# A nanobody against a Pam3 gp18 domain protein

The surface this nanobody covers is a largely hydrophobic stretch of the target's N-terminal strand, together with neighbouring strands and loops. The target is a cyanophage baseplate Pam3 plug gp18 domain-containing protein from Asaia, possibly just one domain of it.

Target sequence: MTGIIPLTATPYQTLNIVLDGQNIRLDVQQRRTGVYLNVWLNDVQVVAGALALTDTYIVRAAYLGLPGDFAFIDLQGSDDPDYSGFGTRWFLFYSGA

Starting nanobody: QVQLQESGGGLVQAGGSLRLSCAASGRTFSDLSFGWYRQAPGKERELVATIFTNGITNYADSVRGRFTIARDNAKNTVYLQMNSLNPEDTAVYYCNAHVLYPATLKLDDYWGQGTQVTVSS

The predicted pose of the binder on its target:
Amino acid sequence: MTGIIPLTATPYQTLNIVLDGQNIRLDVQQRRTGVYLNVWLNDVQVVAGALALTDTYIVRAAYLGLPGDFAFIDLQGSDDPDYSGFGTRWFLFYSGA
Amino acid sequence: QVQLQESGGGLVQAGGSLRLSCAASGRTFSDLSFGWYRQAPGKERELVATIFTNGITNYADSVRGRFTIARDNAKNTVYLQMNSLNPEDTAVYYCNAHVLYPATLKLDDYWGQGTQVTVSS
Repeated sequence: MTGIIPLTATPYQTLNIVLDGQNIRLDVQQRRTGVYLNVWLNDVQVVAGALALTDTYIVRAAYLGLPGDFAFIDLQGSDDPDYSGFGTRWFLFYSGA
Repeated sequence: QVQLQESGGGLVQAGGSLRLSCAASGRTFSDLSFGWYRQAPGKERELVATIFTNGITNYADSVRGRFTIARDNAKNTVYLQMNSLNPEDTAVYYCNAHVLYPATLKLDDYWGQGTQVTVSS
């Protein structure tokens, strides 16, 4: 299953989503060096401070028990994401079983 | 190629309701995920609601509880039910469809031409 996780164009946000029957909390932070993700699976943090790079999956670790993975896709180029373009240029994608 | 055609826009009084439709063709409908966007004059286009290939939905805070996105795979159509409309909801509403290719992280996106929604006070 696939879809877009809607982000607001703000430097910091937290989202609570249910994916594949599991509670996912996603923290998306703009820092000086890029956009970073924190991920909790059923209230247990499984990803801390993963840097979002263009054209690559963010978690890349099936052993963490996550049912899928996240990626940012740049619709206007091949640059790493920036919060000012969330929802217009950079889209957070989820791909799961 | 995916073709998208929005319909259902129009003029409505504040407090009223409208249902937008987005008919999709040209590709297997169950492979698509969708979003509704809106753009008011002089403002940036904003994401209003999304729906996954499996029907999971998410909403912008400004419309949560008032708008509902739904898909009907038998009719190849996505809907946006808009309730409790206020003048700030006035905008052109666009249907957007996506195909993700997970192995290469490529995204094909497709846009409709938009349908005008005007909410009078």

Every structure and effect on binding here comes from computation, not from laboratory measurement. Numbering runs sequentially along each chain rather than following an antibody scheme. All changes are in the binder, and each variant is compared with its parent, the best design so far.

## Asn54Glu

Is Asn54Glu affinity-enhancing, affinity-reducing or affinity-neutral?

Prediction: Affinity-neutral. In CDR2, asparagine and glutamate both rest against target Met1, so the added length and negative charge seem to matter little. The starting design remains the parent.

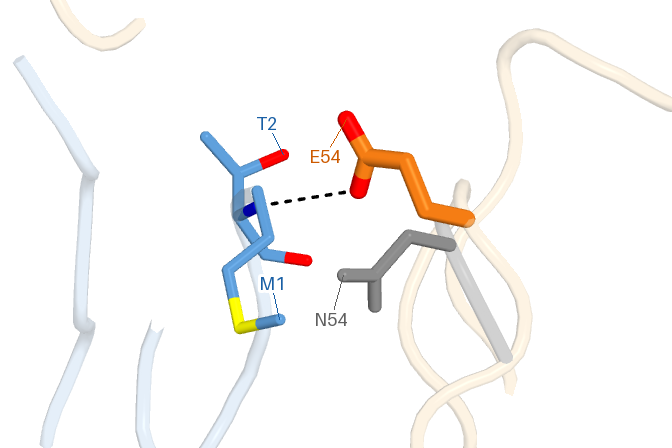
Asn54Glu beside target Met1 and Thr2, with the old side chain gray, the new one orange and target residues blue. Dashes in these pictures mark polar contacts in a single prediction; the text counts only contacts that most of the models share.

## Phe52Pro + Asn54Ser + Leu107Asn

Is Phe52Pro + Asn54Ser + Leu107Asn a gain, a loss or a wash?

Prediction: A large loss, with no reliable binding arrangement. In the parent's CDR2, Phe52 covers target Met1 through Ile4, Leu19 and Tyr94, while Asn54 touches Met1. CDR3 Leu107 meets target Ile73 and Leu75. Removing an aromatic ring and making a leucine polar probably sacrifices hydrophobic burial, though no single change can be blamed.

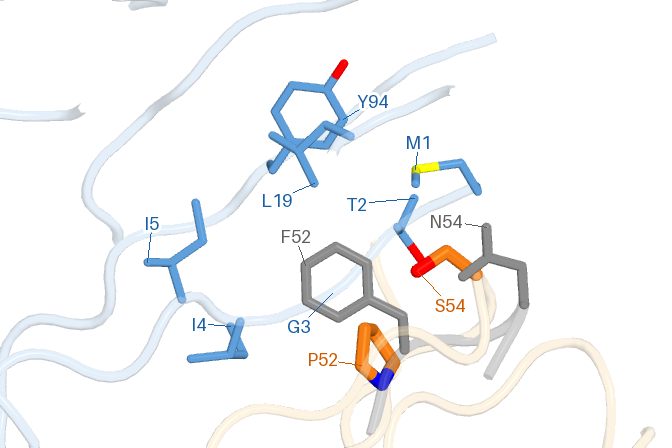
Phe52Pro and Asn54Ser laid onto the parent's pose, near target Met1 through Ile5, Leu19 and Tyr94.

## Leu105Lys

What does Leu105Lys do to affinity?

Prediction: It lowers it sharply, leaving the pose uncertain. CDR3 Leu105 nestles against target Asp55, Thr56, Tyr57 and Ala71. Despite the nearby aspartate, this site appears to favor a compact hydrophobic group over a long, charged one.

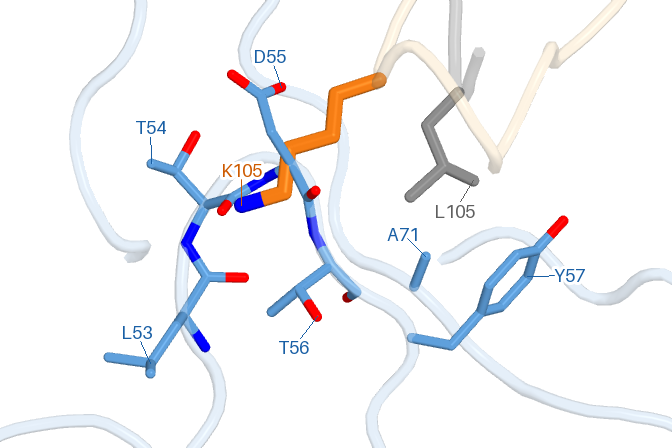
Leu105Lys laid onto the parent's pose, near target Asp55, Thr56, Tyr57 and Ala71.

## Asn58Gly + Leu100Pro + Leu107Val

What is the net effect of Asn58Gly + Leu100Pro + Leu107Val?

Prediction: A large net loss, without a dependable pose. In the parent, CDR2 Asn58 touches target Pro6. CDR3 Leu100 meets target Thr2 and Phe93, and Leu107 meets Ile73 and Leu75. All the replacements are smaller, and proline may also distort CDR3, but their effects cannot be separated.

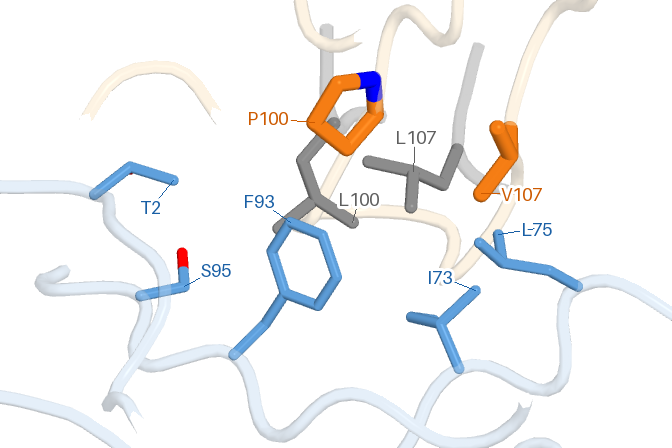
Leu100Pro and Leu107Val near target Thr2, Ile73, Leu75 and Phe93.

## Pro102Gly

Is it true that Pro102Gly binds more poorly than the parent?

Prediction: Yes, far more poorly, and no convincing complex emerges. The backbone of CDR3 Pro102 hydrogen-bonds to target Tyr57. Glycine could offer the same backbone oxygen, so proline's value may lie in holding the loop in shape.

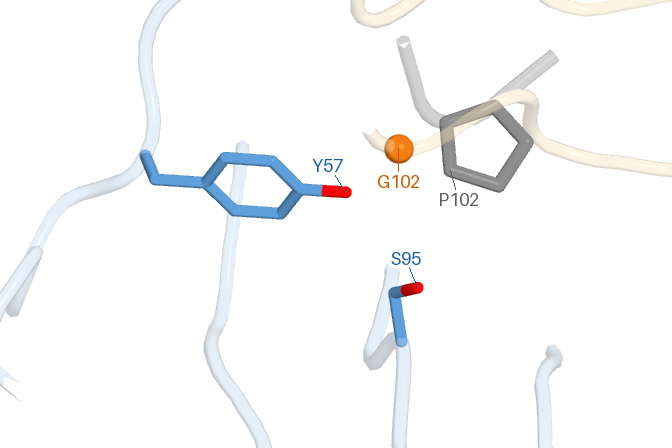
Pro102Gly near target Tyr57 and Ser95.

## Asn54Arg

Does Asn54Arg enhance affinity, reduce it or leave it alone?

Prediction: It greatly reduces it, and the binder's placement becomes doubtful. This CDR2 position tolerates glutamate beside target Met1, so arginine's bulk or positive charge may be the problem. The parent's contact alone does not explain so large an effect.

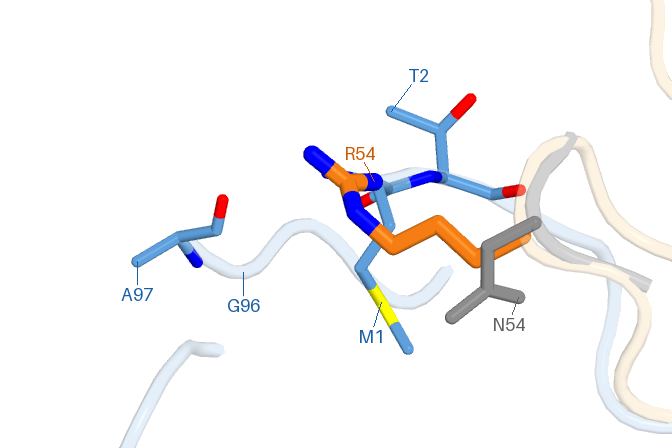
Asn54Arg laid onto the parent's pose, near target Met1, Thr2, Gly96 and Ala97.

## Thr50Gln + Phe52Trp + Asn58Met

Gain, loss or wash for Thr50Gln + Phe52Trp + Asn58Met?

Prediction: A gain, making this CDR2 variant the new parent. Gln50 keeps threonine's hydrogen bond to the backbone of target Ile4. Trp52 retains phenylalanine's contacts, reaches target Ile5 and also hydrogen-bonds to the Ile4 backbone. Met58 extends from target Pro6 to Ile17.

Wider hydrophobic coverage plausibly outweighs the losses: a hydrogen bond from binder Thr53 to target Thr2, and packing by Asn54 on target Met1 and His98 on target Ile4. The credit belongs to the combination.

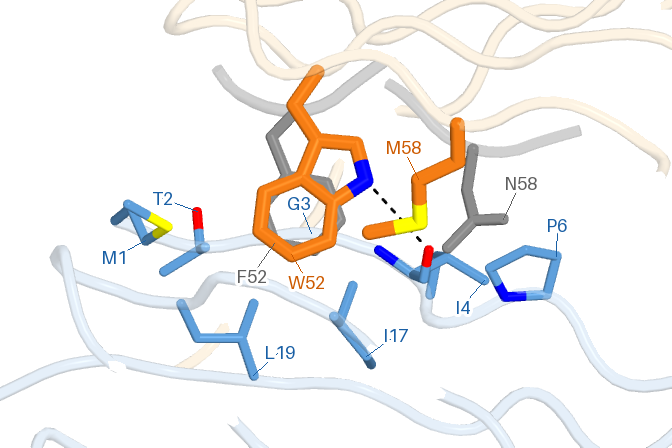
Phe52Trp and Asn58Met near target Met1 through Ile4, Pro6, Ile17 and Leu19.

## Gln50Thr + Trp52Phe + Asn54Glu

How does Gln50Thr + Trp52Phe + Asn54Glu affect affinity?

Prediction: It raises it, and this variant becomes the parent. The restored Thr50 packs against target Ile4 and Pro6 in place of glutamine's hydrogen bond. Phe52 gives up tryptophan's extra contacts, while Glu54 settles against target Met1, which asparagine only grazes.

Framework residues Tyr37, Glu44 and Leu47 gain contact with target Phe91, Thr88 and Ile4 respectively, although CDR3 loses some packing. The binder may simply seat better. Only Asn54Glu and Asn58Met now distinguish it from the start, so the earlier glutamine and tryptophan are not needed for the predicted improvement.

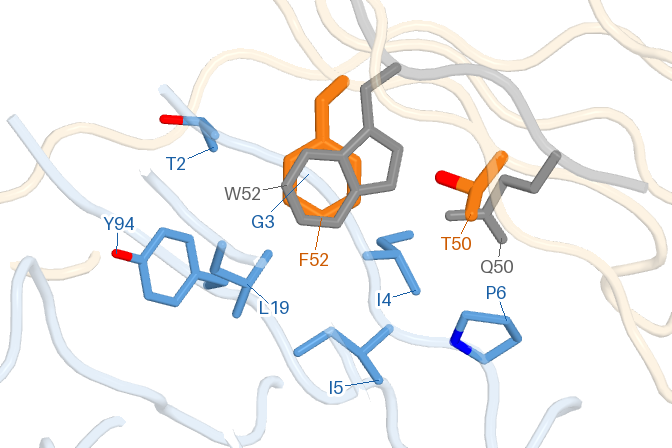
Trp52Phe and Gln50Thr near target Thr2 through Pro6, Leu19 and Tyr94.

## Thr53Tyr + Leu100Phe + Ala103Trp

On balance, what does Thr53Tyr + Leu100Phe + Ala103Trp do to binding?

Prediction: It causes a large net loss. CDR2 Thr53 hydrogen-bonds to the backbone of target Thr2, whereas tyrosine only brushes that residue. In CDR3, Phe100 keeps leucine's partners, target Thr2 and Phe93, but Trp103 loses alanine's faint contact with target Tyr57. Framework contacts with target Ile4, Gly87 and Thr88 also disappear. Together, the larger rings may prevent close seating.

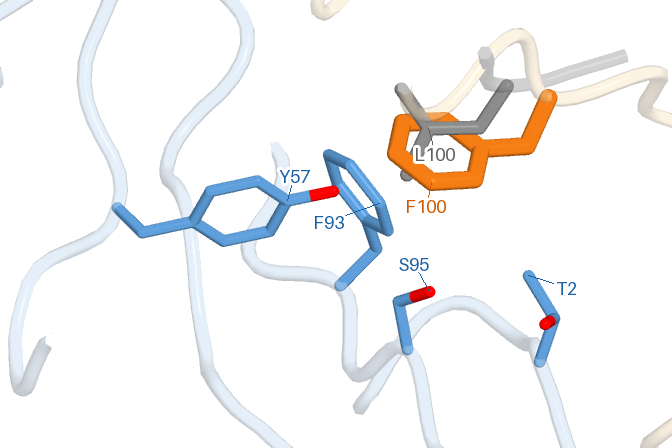
Leu100Phe near target Thr2, Tyr57, Phe93 and Ser95.

## Thr53Asp

Is it true that Thr53Asp binds more poorly than the parent?

Prediction: No, it binds more strongly and becomes the parent. In CDR2, aspartate preserves threonine's hydrogen bonding to the backbone of target Thr2 and adds packing against Met1. CDR1 Ser33 also gains a hydrogen bond to that backbone, while Leu107 loses target Ile73. A short polar side chain seems to suit the exposed strand edge.

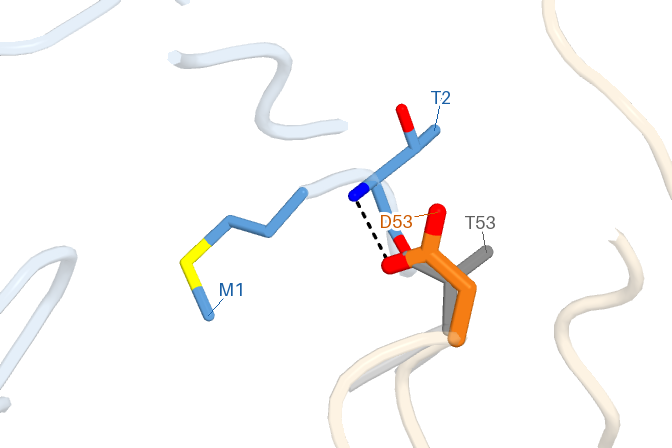
Thr53Asp beside target Met1 and Thr2.

## Met58Gly + Val99Ile + Leu107Ile

Is Met58Gly + Val99Ile + Leu107Ile affinity-enhancing, affinity-reducing or affinity-neutral?

Prediction: Affinity-neutral, so the parent stays. CDR2 Met58 covers target Ile5, Pro6 and Ile17, while glycine scarcely reaches Pro6. In CDR3, neither residue at 99 makes lasting target contact, and Ile107 adds target Ile73 to leucine's contact with Phe93. Binder Ile56 gains target Leu19, and Leu47 trades target Ile4 for Gly87. The new packing may offset the missing methionine.

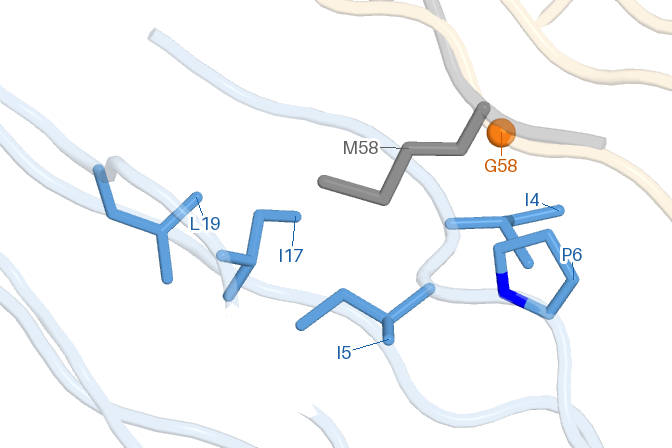
Met58Gly near target Ile4, Ile5, Pro6, Ile17 and Leu19.

## Leu107Glu

Is Leu107Glu a gain, a loss or a wash?

Prediction: A large loss, with no trustworthy pose. The parent's CDR3 leucine lies against target Phe93, on a patch that includes Ile73 and Leu75. Placing a carboxylate there probably costs hydration without supplying a polar partner.

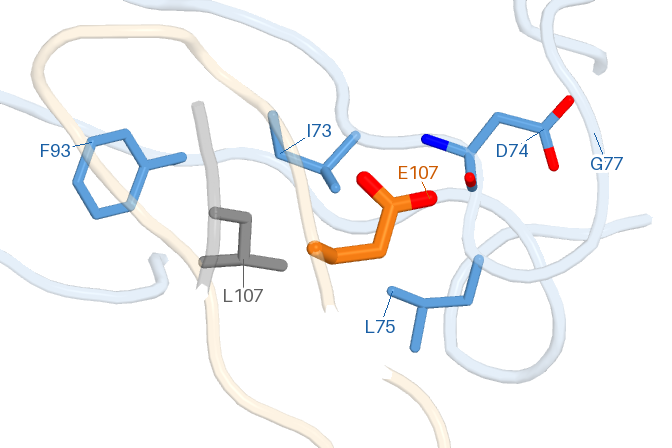
Leu107Glu near target Ile73, Asp74, Leu75 and Phe93.

## Thr50Trp + Asp53His + Leu105Trp

What happens to affinity with Thr50Trp + Asp53His + Leu105Trp?

Prediction: It falls steeply, and the arrangement is unresolved. In the parent's CDR2, Thr50 fits against target Ile4 and Pro6, and Asp53 bonds to target Thr2. CDR3 Leu105 sits against target Asp55 through Tyr57 and Ala71. Larger rings could crowd any of these sites.

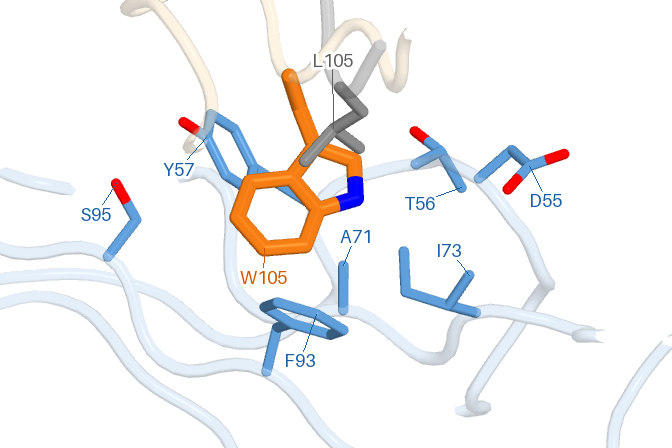
Leu105Trp near target Asp55, Thr56, Tyr57, Ala71 and Phe93.

## Phe52Leu

What is the net effect of Phe52Leu on binding?

Prediction: A large net loss, with a shifted pose. Of the broad patch under CDR2 Phe52, leucine keeps only target Met1. Binder Ser33, Tyr37 and Glu44 lose their contacts, despite new packing by His98 on target Phe91 and Leu100 on target Gly3 and Ile4. Since tryptophan also covers the patch, a broad aromatic face seems to matter beyond hydrophobicity alone.

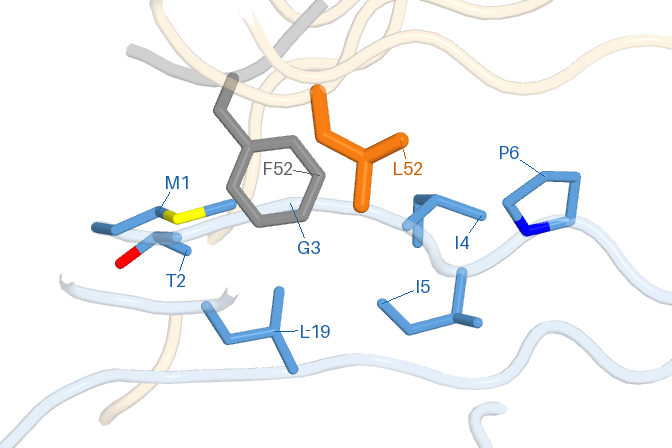
Phe52Leu near target Met1 through Pro6 and Leu19.

## Met58Gly + Leu107Ile + Asp108Glu

Is it true that Met58Gly + Leu107Ile + Asp108Glu binds more poorly than the parent?

Prediction: No, binding is comparable, and the parent is kept. Gly58 again gives up most of methionine's packing, while Ile107 adds target Ile73 and binder Ile56 reaches target Leu19. Binder Leu47 loses target Ile4. Neither acidic residue at CDR3 position 108 steadily touches the target, so the same packing trade probably applies.

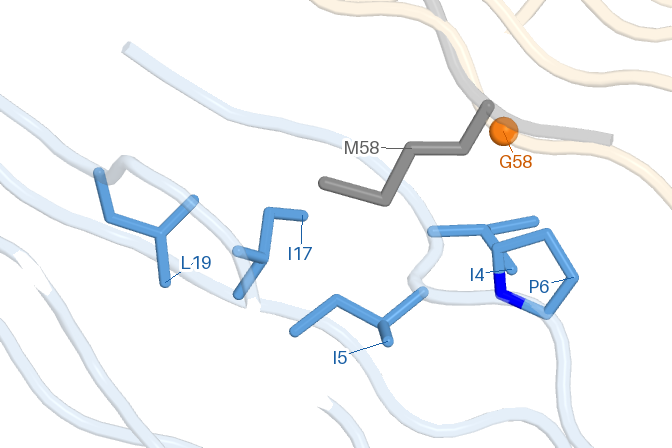
Met58Gly beside target Ile4 through Pro6, Ile17 and Leu19.

## Thr50Ile + Asp53Lys + His98Lys

Does Thr50Ile + Asp53Lys + His98Lys enhance affinity, reduce it or leave it alone?

Prediction: It greatly reduces it, and the binder adopts a different pose. In CDR2, position 50 leaves target Ile4 and Pro6 and only grazes Leu75 and Phe91, while Lys53 loses aspartate's hold on target Met1 and Thr2. CDR3 position 98 moves from target Ile4 and Phe93 to Leu75. The long, charged lysines may disrupt the fit, but no change is isolated.

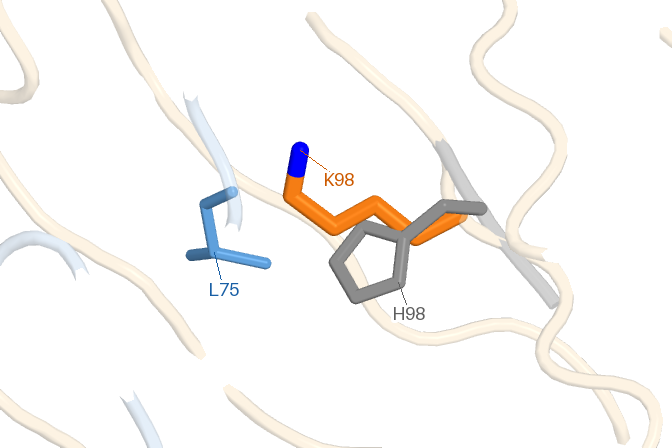
His98Lys near target Leu75, with the parent laid onto the new pose.

## The best design and what the target wants

The best design carries Thr53Asp + Asn54Glu + Asn58Met. It is predicted to bind far better than the start, with a confidently modelled interface.

Final sequence: QVQLQESGGGLVQAGGSLRLSCAASGRTFSDLSFGWYRQAPGKERELVATIFDEGITMYADSVRGRFTIARDNAKNTVYLQMNSLNPEDTAVYYCNAHVLYPATLKLDDYWGQGTQVTVSS

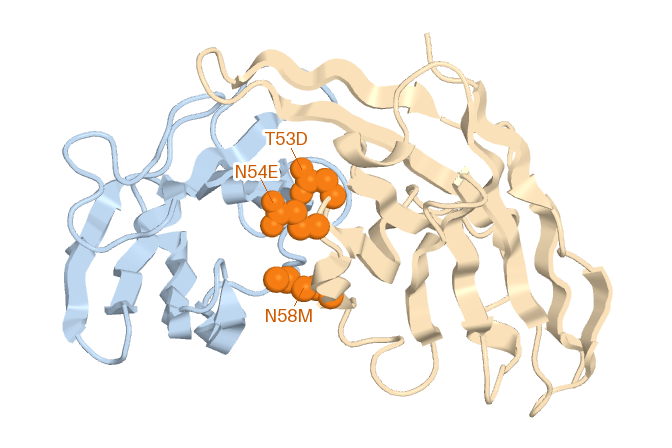
The final complex, with the target pale blue, the binder pale orange and side chains that differ from the start as orange spheres.

Along the target's N-terminal strand, the predictions favor an aromatic ring at binder position 52, a short polar residue at 53, preferably aspartate, and threonine at 50. Glutamate is accepted at 54, although it lies near the like-charged target Asp20. Methionine at 58 covers target Ile5, Pro6 and Ile17, but glycine is tolerated in variants that also carry Ile107.

In CDR3, the predictions favor proline at 102, leucine at 105, and leucine or isoleucine at 107. His98 and Leu100 pack against target Phe93, though neither is tested alone. Framework Tyr37, Glu44 and Leu47 extend the interface to target Phe91, Thr88 and Gly87, and Asp61 hydrogen-bonds to target Thr8.

The predictions argue against losing the ring at 52, loosening the loop at 102, placing arginine at 54, or putting charge at 105 or 107. Adding several bulky rings at once also fares poorly. Overall, they favor closely fitted hydrophobic packing beside hydrogen bonds to the target's strand edge.